# Mutating a minibinder against a Hymenobacter bleomycin resistance protein

The target, a bleomycin resistance protein from Hymenobacter (possibly one domain of it): MVTPVFRILDYAQAVAFYVEWLGFRIDWADRPAGAPAYLQVARADVVLHLSGHPSDGALGSLARAEVQGLLAFHHQLLRQPHAFVAPVLARAEWNERVLEMTVTDPFGNRVVFCEPAGLYP

The starting minibinder, 71 residues long: NFLTDLIAYIHEYAAERGISADLRPLFIQLAQATRRRDEGRFLRTLMNNEDVRFSREEAEELLRARRRAQQ

Modelled complex:
């Protein structure tokens, strides 16, 4: 199992994006006073670490995640009031039998959610 | 959530003892032991950390708290 580590700059903005909008849960969080945060968030089988520590990498990382129910997930995200860029659901350029939806967090990190889809629903 | 509460407890325990080390490796290992339901690993992780070394009695008490939280 691989757990991507995304660099974040603000805990509250990360929670607003991943938890409050995307629907991830916080599995655990380390938030010592005066120090950077580090937390594990998960949605179904998708698990990420979010780190405020500069040593854990540069901003703007990318992860790809296969999910189930991507059409419903996209619809859910569009229905919610939010301050984030509306996600686009489209067929992948590399394979028209795959649906993709890319989200970009406030720190430049991207998740490409994908699901195999036939030519007809 | 048990793991977040445990992390807060360990920070307080370390502060009382004057320990100022980076405890993230400890927390990551405890989370992995909990996910795998590996109680032996959970105890060893608590007792063998170079900065915060819980006694066996203390580690067993924390393991009992984890078991209660999972019921």
């Amino acid at each position: 199992m691989v757990t991507p580590v995304f660099r974040i700059l603000d805990y509250a903005q990360a929670v607003a994006f991943y938890v409050e909008w995307l629907g991830f849960r916080i599995d655990w969080a380390d938030r010592p006073a005066g120090a950077p945060a580090y937390l594990q968030v998960a949605r179904a089988d998708v698990v990420l670490h979010l780190s405020g520590h500069p040593s854990d990498g540069a901003l703007g990382s990318l992860a790809r995640a296969e999910v189930q129910g991507l059409l419903a997930f996209h619809h859910q995200l569009l229905r919610q009031p939010h301050a984030f860029v509306a996600p686009v659901l489209a067929r992948a350029e590399w394979n028209e039998r795959v649906l993709e939806m890319t989200v970009t967090d406030p720190f430049g990190n991207r998740v490409v959610f994908c699901e195999p889809a036939g030519l007809y629903p | 959530n048990f793991l977040t509460d445990l992390i807060a407890y360990i920070h307080e325990y370390a502060a009382e003892r004057g320990i100022s080390a980076d405890l993230r490796p400890l927390f990551i290992q405890l989370a992995q032991a909990t996910r795998r339901r590996d109680e032996g690993r959970f105890l060893r992780t608590l007792m063998n950390n170079e900065d915060v070394r819980f006694s066996r009695e203390e580690a067993e008490e924390l393991l009992r708290a984890r078991r209660r939280a999972q019921q």

The site lies mostly on the target's strands, which present aromatic Trp28 and Tyr38, acidic Asp30 and polar Gln40, along with Val47 and His49. Loops add Met1, Thr3, Pro32, His53 and Asp56. The binder meets this surface with its N-terminus and first two helices.

All structures and binding outcomes here come from prediction rather than measurement. Each mutant changes one binder residue and is compared with the reference, the best design so far.

## 1. p.His11Leu

Honestly, the p.His11Leu mutant looks like a step backward in predicted binding. His11, on the binder's first helix, hydrogen-bonds to target Asp30 and rests against Pro32. With leucine, no reliable binding arrangement emerges, perhaps because a hydrocarbon offers the carboxylate no polar partner. His11 stays.

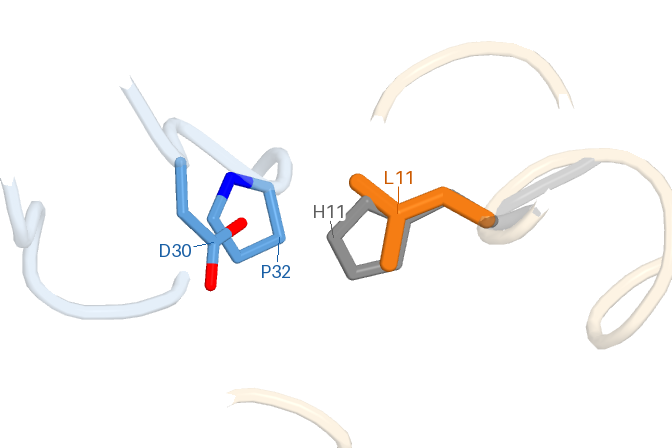
p.His11Leu laid onto the reference pose, with the old side chain gray, the new one orange, and target Asp30 and Pro32 blue. Each close-up shows one of several predicted models, with close polar atoms joined by dashes; only those that persist from model to model count as bonds in the text.

## 2. p.Asn1Asp

p.Asn1Asp: a worse binder, by prediction. Asn1, in the binder's opening loop, hydrogen-bonds to the backbone of target Ile26 and Asp27. Aspartate leaves the binder's placement uncertain, possibly because it trades a hydrogen-bond donor for a negative charge near Asp27. Asn1 is kept.

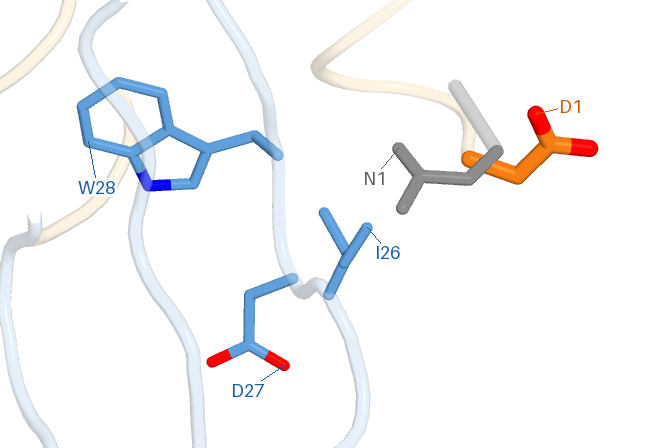
p.Asn1Asp beside target Ile26, Asp27 and Trp28.

## 3. p.Ala31Ser

Change: p.Ala31Ser. Predicted effect on the binder's hold on the target: tighter. Ala31, on the binder's second helix, lies against target Trp28. Serine keeps that contact and adds hydrogen bonds to Trp28 and Gln40, suggesting that a hydroxyl satisfies nearby polar groups with little added bulk.

Elsewhere, binder Arg35 gains a hydrogen bond to target Thr3 and contact with Val47, while binder Thr4 loses its bond to the backbone of target Ala29. This mutant becomes the reference.

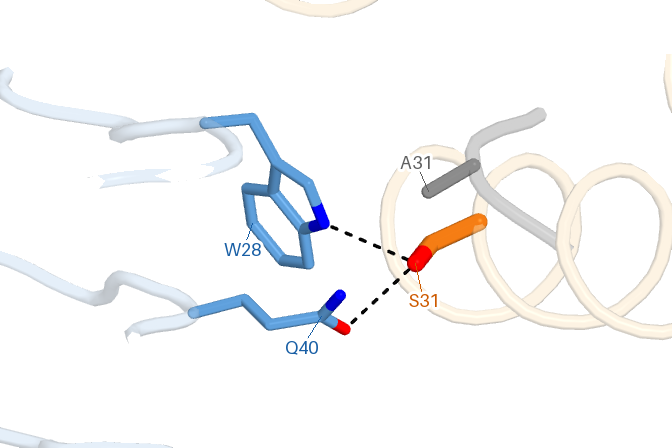
p.Ala31Ser with target Trp28 and Gln40.

## 4. p.Arg36Ile

p.Arg36Ile likely leaves modelled binding neither tighter nor looser than the reference's. Binder Arg36, on helix 2, leans on target Met1, which isoleucine only grazes. Binder Ile28 also gains contact with target His49. The Met1 contact may be worth little, and the reference stands.

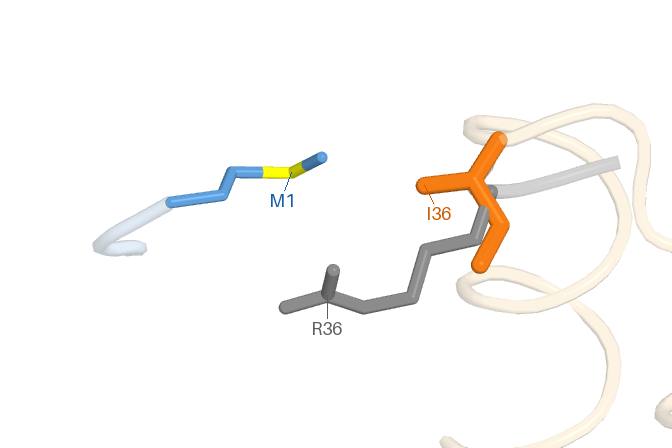
p.Arg36Ile near target Met1.

## 5. p.Arg35Asn

Swapping in p.Arg35Asn is expected to weaken binding. From helix 2, binder Arg35 touches target Met1 and Val47 and hydrogen-bonds to Thr3. The mutant cannot be placed with confidence. Asparagine is also polar, but probably too short to cover that patch, so Arg35 remains.

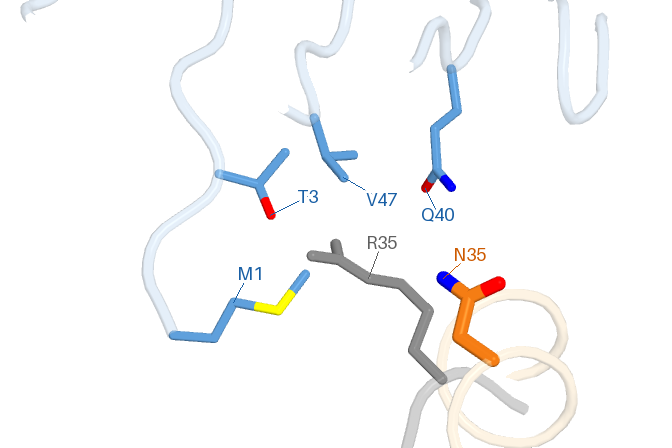
p.Arg35Asn with target Met1, Thr3, Gln40 and Val47.

## 6. p.Arg36Val

The p.Arg36Val mutant honestly looks like a wash in the prediction. Like isoleucine, valine only brushes target Met1, where arginine makes fuller contact. Neither length nor charge seems important at this position, and the mutation is not adopted.

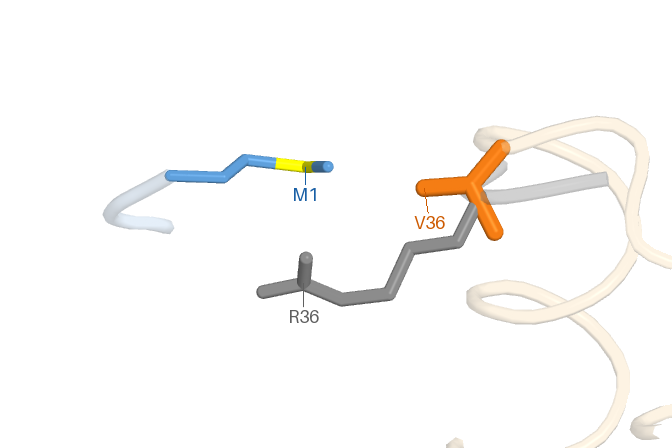
p.Arg36Val near target Met1.

## 7. p.Ile28Leu

p.Ile28Leu: a worse binder, as computed. Binder Ile28, on helix 2, sits against target Tyr38, whereas leucine yields no dependable complex. These side chains are equal in size but branch at different carbons, so shape probably matters here. Ile28 stays.

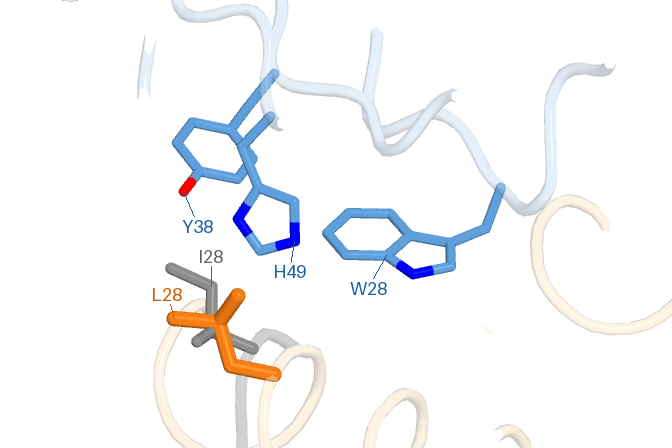
p.Ile28Leu among target Trp28, Tyr38 and His49.

## 8. p.Thr4Val

Change: p.Thr4Val. Effect on the modelled hold: neither tighter nor looser. In this reference, binder Thr4 on helix 1 only skims target Asp27, Trp28 and Ala29. Valine settles against Trp28 without evident benefit, suggesting that either similarly shaped side chain will do. Thr4 is retained.

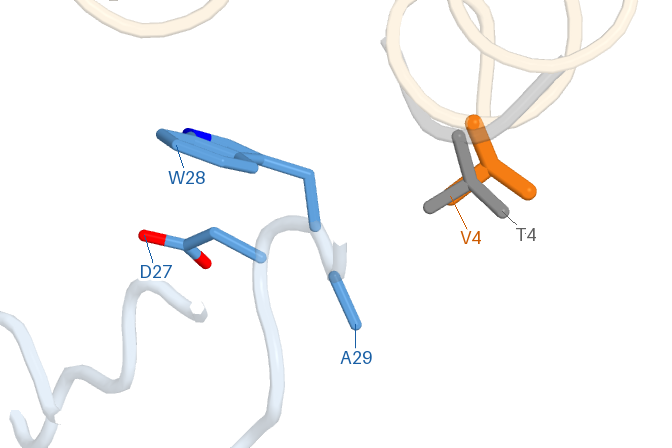
p.Thr4Val beside target Asp27, Trp28 and Ala29.

## 9. p.Arg24Leu

p.Arg24Leu makes predicted binding far looser than the reference's. Binder Arg24, on helix 2, lies along target Tyr38 and His53, hydrogen-bonds to His53 and forms a salt bridge with Asp56. Leucine gives no trustworthy placement, plausibly because it lacks both the reach and the polar tip. The reference is unchanged.

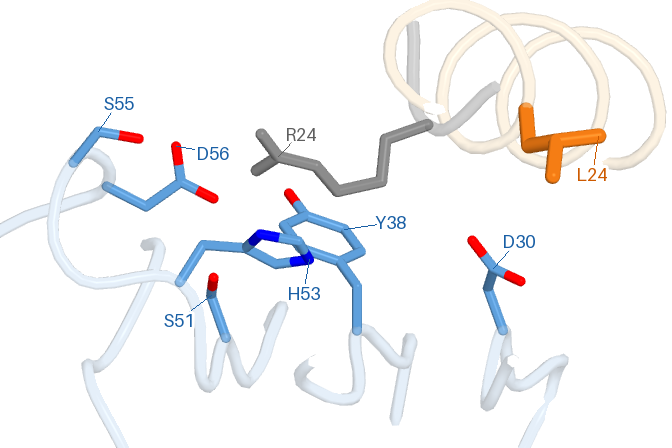
p.Arg24Leu laid onto the reference pose, near target Tyr38, His53 and Asp56.

## 10. p.His11Arg

Swapping in p.His11Arg is expected to leave an about equally good binder. Histidine's hydrogen bond to target Asp30 gives way to a salt bridge and contact with Pro32. Binder Thr4 regains its bond to the backbone of target Ala29, and binder Ile28 meets target His49. Extra contacts need not improve a design: Asp30 seems adequately served by either donor. His11 stays.

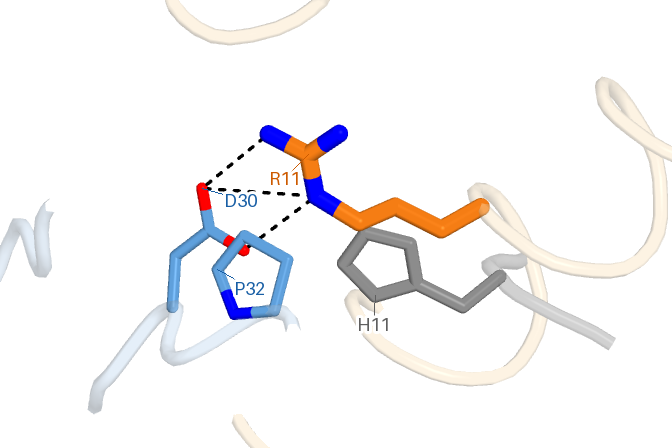
p.His11Arg with target Asp30 and Pro32.

## 11. p.Arg24Tyr

Honestly, the p.Arg24Tyr mutant looks like an improvement in predicted binding. Tyrosine gives up arginine's salt bridge to target Asp56 and hydrogen bond to His53. It hydrogen-bonds to Asp56 instead and nestles among Asp30, Tyr38, His53 and Asp56, while binder Ile28 gains contact with target His49. A broad, rigid ring tipped with a donor may suit this aromatic and acidic patch better than a flexible chain. Tyr24 is carried forward.

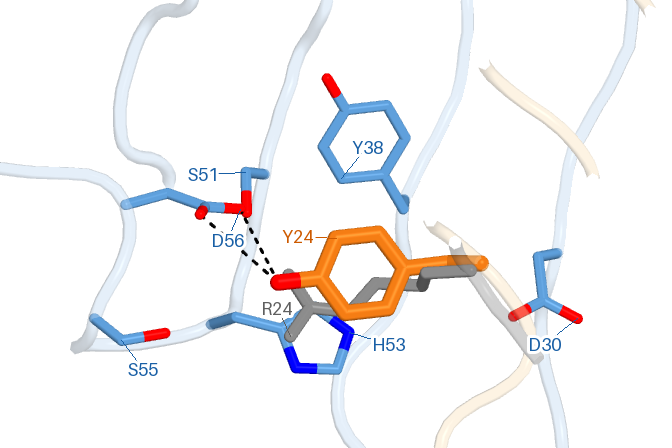
p.Arg24Tyr among target Asp30, Tyr38, His53 and Asp56.

## 12. p.Tyr24Thr

p.Tyr24Thr: a far worse binder, by prediction. Tyrosine's ring contacts and bond to target Asp56 give way to an unresolved docking. Threonine also has a hydroxyl, but presumably holds it too near the backbone to reach. Tyr24 remains.

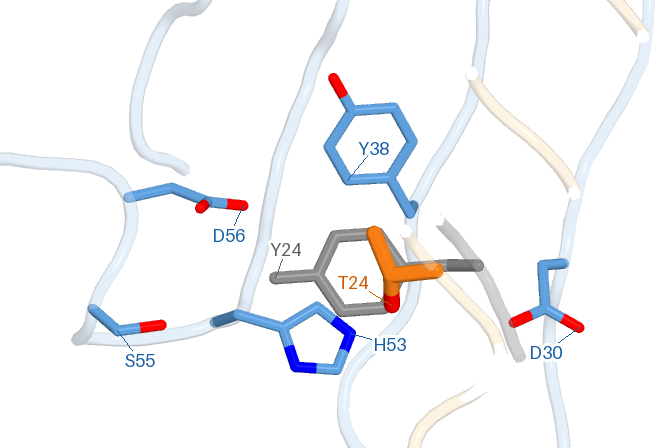
p.Tyr24Thr laid onto the reference pose, near target Asp30, Tyr38, His53 and Asp56.

## 13. p.Leu3Met

Change: p.Leu3Met. Effect on the computed hold: far tighter. At binder position 3, on helix 1, both leucine and methionine press against target Trp28, so the contacts do not explain the gain. Methionine's flexible, sulfur-bearing chain might fit the indole ring more closely. This mutant becomes the reference.

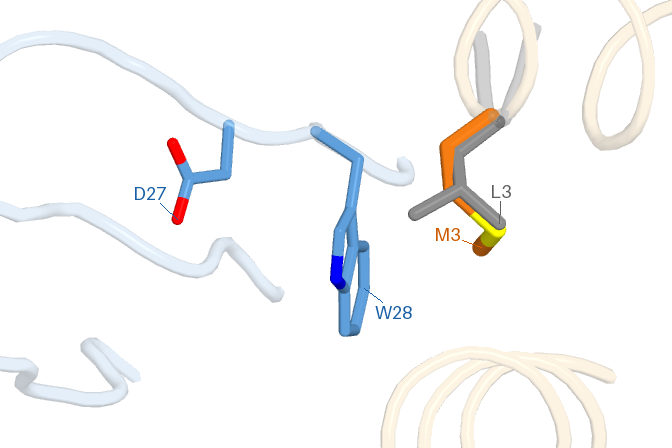
p.Leu3Met beside target Asp27 and Trp28.

## 14. p.Ser31Ala

Relative to the reference, p.Ser31Ala makes modelled binding far looser. It removes the hydroxyl that bonds to target Trp28 and Gln40, and no convincing complex results. This supports a role for those bonds, though the contacts do not explain why the starting design docks with alanine while this one is uncertain. Ser31 is kept.

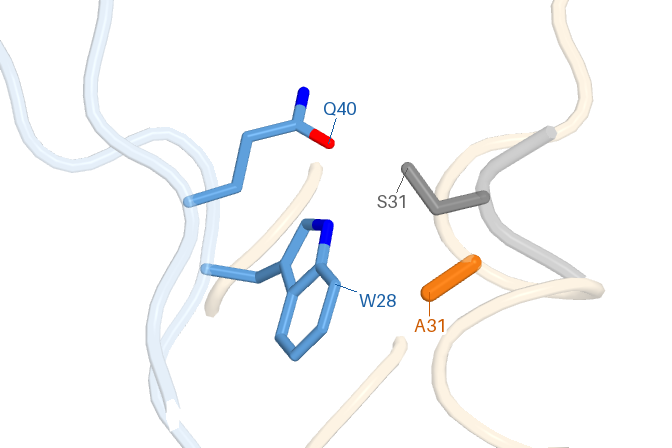
p.Ser31Ala laid onto the reference pose, with target Trp28 and Gln40.

## 15. p.His11Glu

Swapping in p.His11Glu is predicted to leave a much weaker binder. Histidine bonds to target Asp30 and touches Pro32, whereas glutamate leaves the binding arrangement in doubt. Like leucine, charged glutamate has no side-chain donor, and it probably repels Asp30 as well. His11 stays.

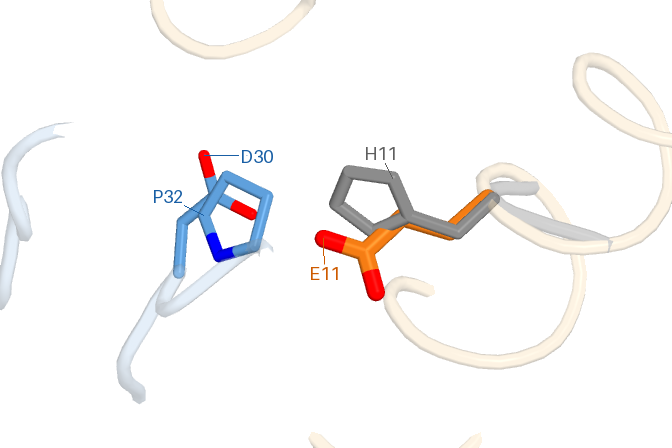
p.His11Glu laid onto the reference pose, with target Asp30 and Pro32.

## 16. p.Tyr24Asn

The p.Tyr24Asn mutant honestly looks like a large step backward in the prediction. Tyrosine spans target Asp30, Tyr38 and His53 and bonds to Asp56, but asparagine gives no reliable placement. Its amide can donate hydrogen bonds, so inadequate reach and surface are the likelier problems. The reference stands.

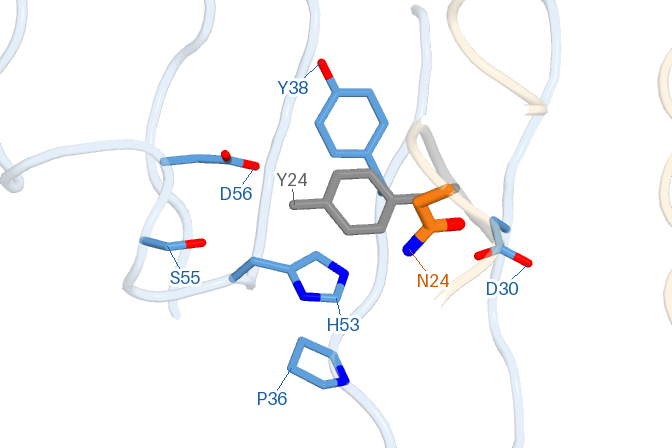
p.Tyr24Asn laid onto the reference pose, near target Asp30, Tyr38, His53 and Asp56.

## 17. p.Ser31Tyr

p.Ser31Tyr: a far worse binder, as modelled. Tyrosine touches target Trp28 and Gln40 and keeps the hydrogen bond to Gln40, but loses serine's bond to Trp28. The binder shifts, and its Arg35 loses the bond to target Thr3. The ring is probably too bulky for this spot. Ser31 remains.

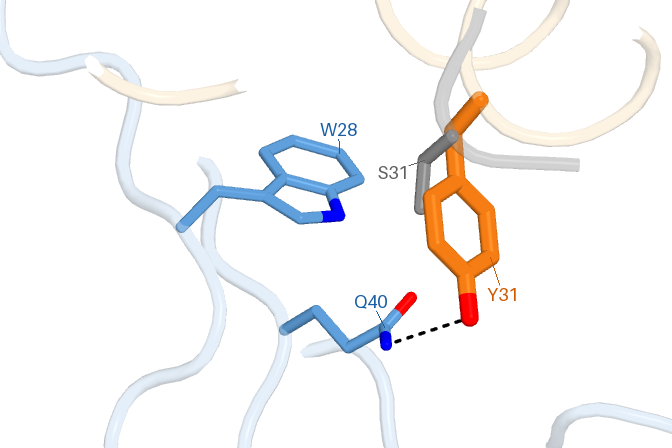
p.Ser31Tyr with target Trp28 and Gln40.

## 18. p.Ile28Leu

p.Ile28Leu, now in a binder carrying Met3 and Tyr24, makes predicted binding far looser than the reference's. Isoleucine contacts target Trp28, Tyr38 and His49, and leucine loses His49. That loss may contribute, but leucine also fares worse in mutant 7, whose reference lacks the contact, so overall fit is the safer inference. Ile28 is retained.

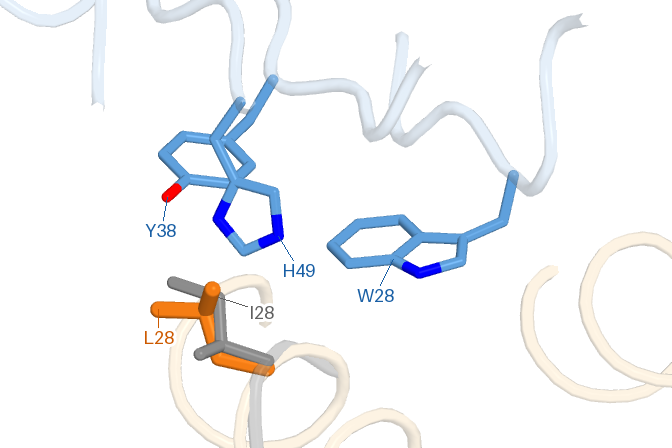
p.Ile28Leu with target Trp28, Tyr38 and His49.

## 19. p.Tyr24Phe

Change: p.Tyr24Phe. Expected effect on the binder's hold: far looser. Phenylalanine keeps the ring but lacks the hydroxyl that bonds to target Asp56, and the binder's position becomes uncertain. Because only that group differs, the result suggests that ring packing alone is insufficient. Tyr24 stays.

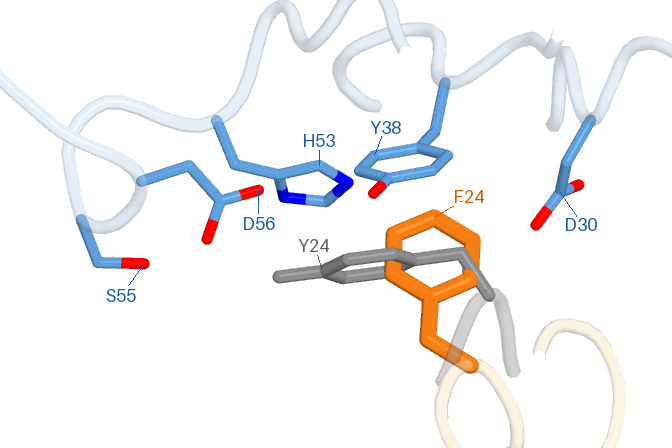
p.Tyr24Phe near target Asp30, Tyr38, His53 and Asp56.

## The final design

The best design carries p.Leu3Met+p.Arg24Tyr+p.Ser31 in place of Ala31. It is predicted to bind far better than the start, and its interface is modelled with confidence.

Its sequence: NFMTDLIAYIHEYAAERGISADLYPLFIQLSQATRRRDEGRFLRTLMNNEDVRFSREEAEELLRARRRAQQ

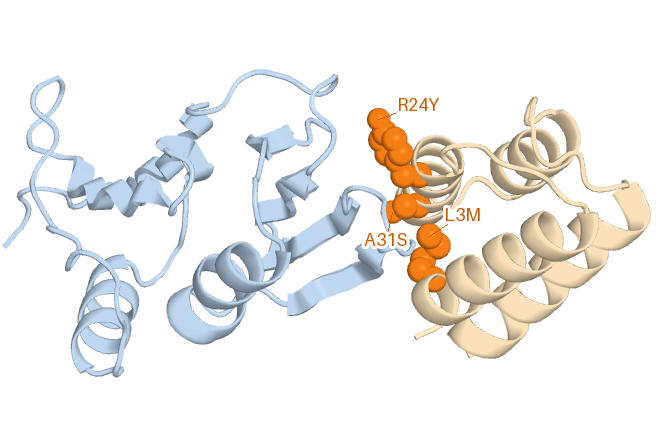
The whole final complex, with the target pale blue, the binder pale orange, and side chains that differ from the start as orange spheres.

## What this target wants from a binder

The predictions favor surrounding target Trp28 with binder Met3, Ile7, Phe27, Ile28 and Ser31, although Ile7 and Phe27 are untested by mutation. Methionine at 3 and isoleucine at 28 are each preferred to leucine. Position 31 favors a small hydroxyl-bearing side chain that can bond to target Trp28 and Gln40, so avoid both alanine and bulky tyrosine.

The target's acidic residues appear to want hydrogen-bond donors. Binder position 24 favors a long one that reaches target Asp56, with tyrosine ahead of arginine and short or nonpolar side chains far behind. Binder position 11 accepts histidine or arginine opposite target Asp30, while leucine and glutamate are disfavored.

Finally, the predictions favor asparagine over aspartate at binder position 1, beside the target's backbone, and long arginine over asparagine at 35, across target Met1, Thr3 and Val47. Binder positions 4 and 36 tolerate the mutations tried but gain nothing from them.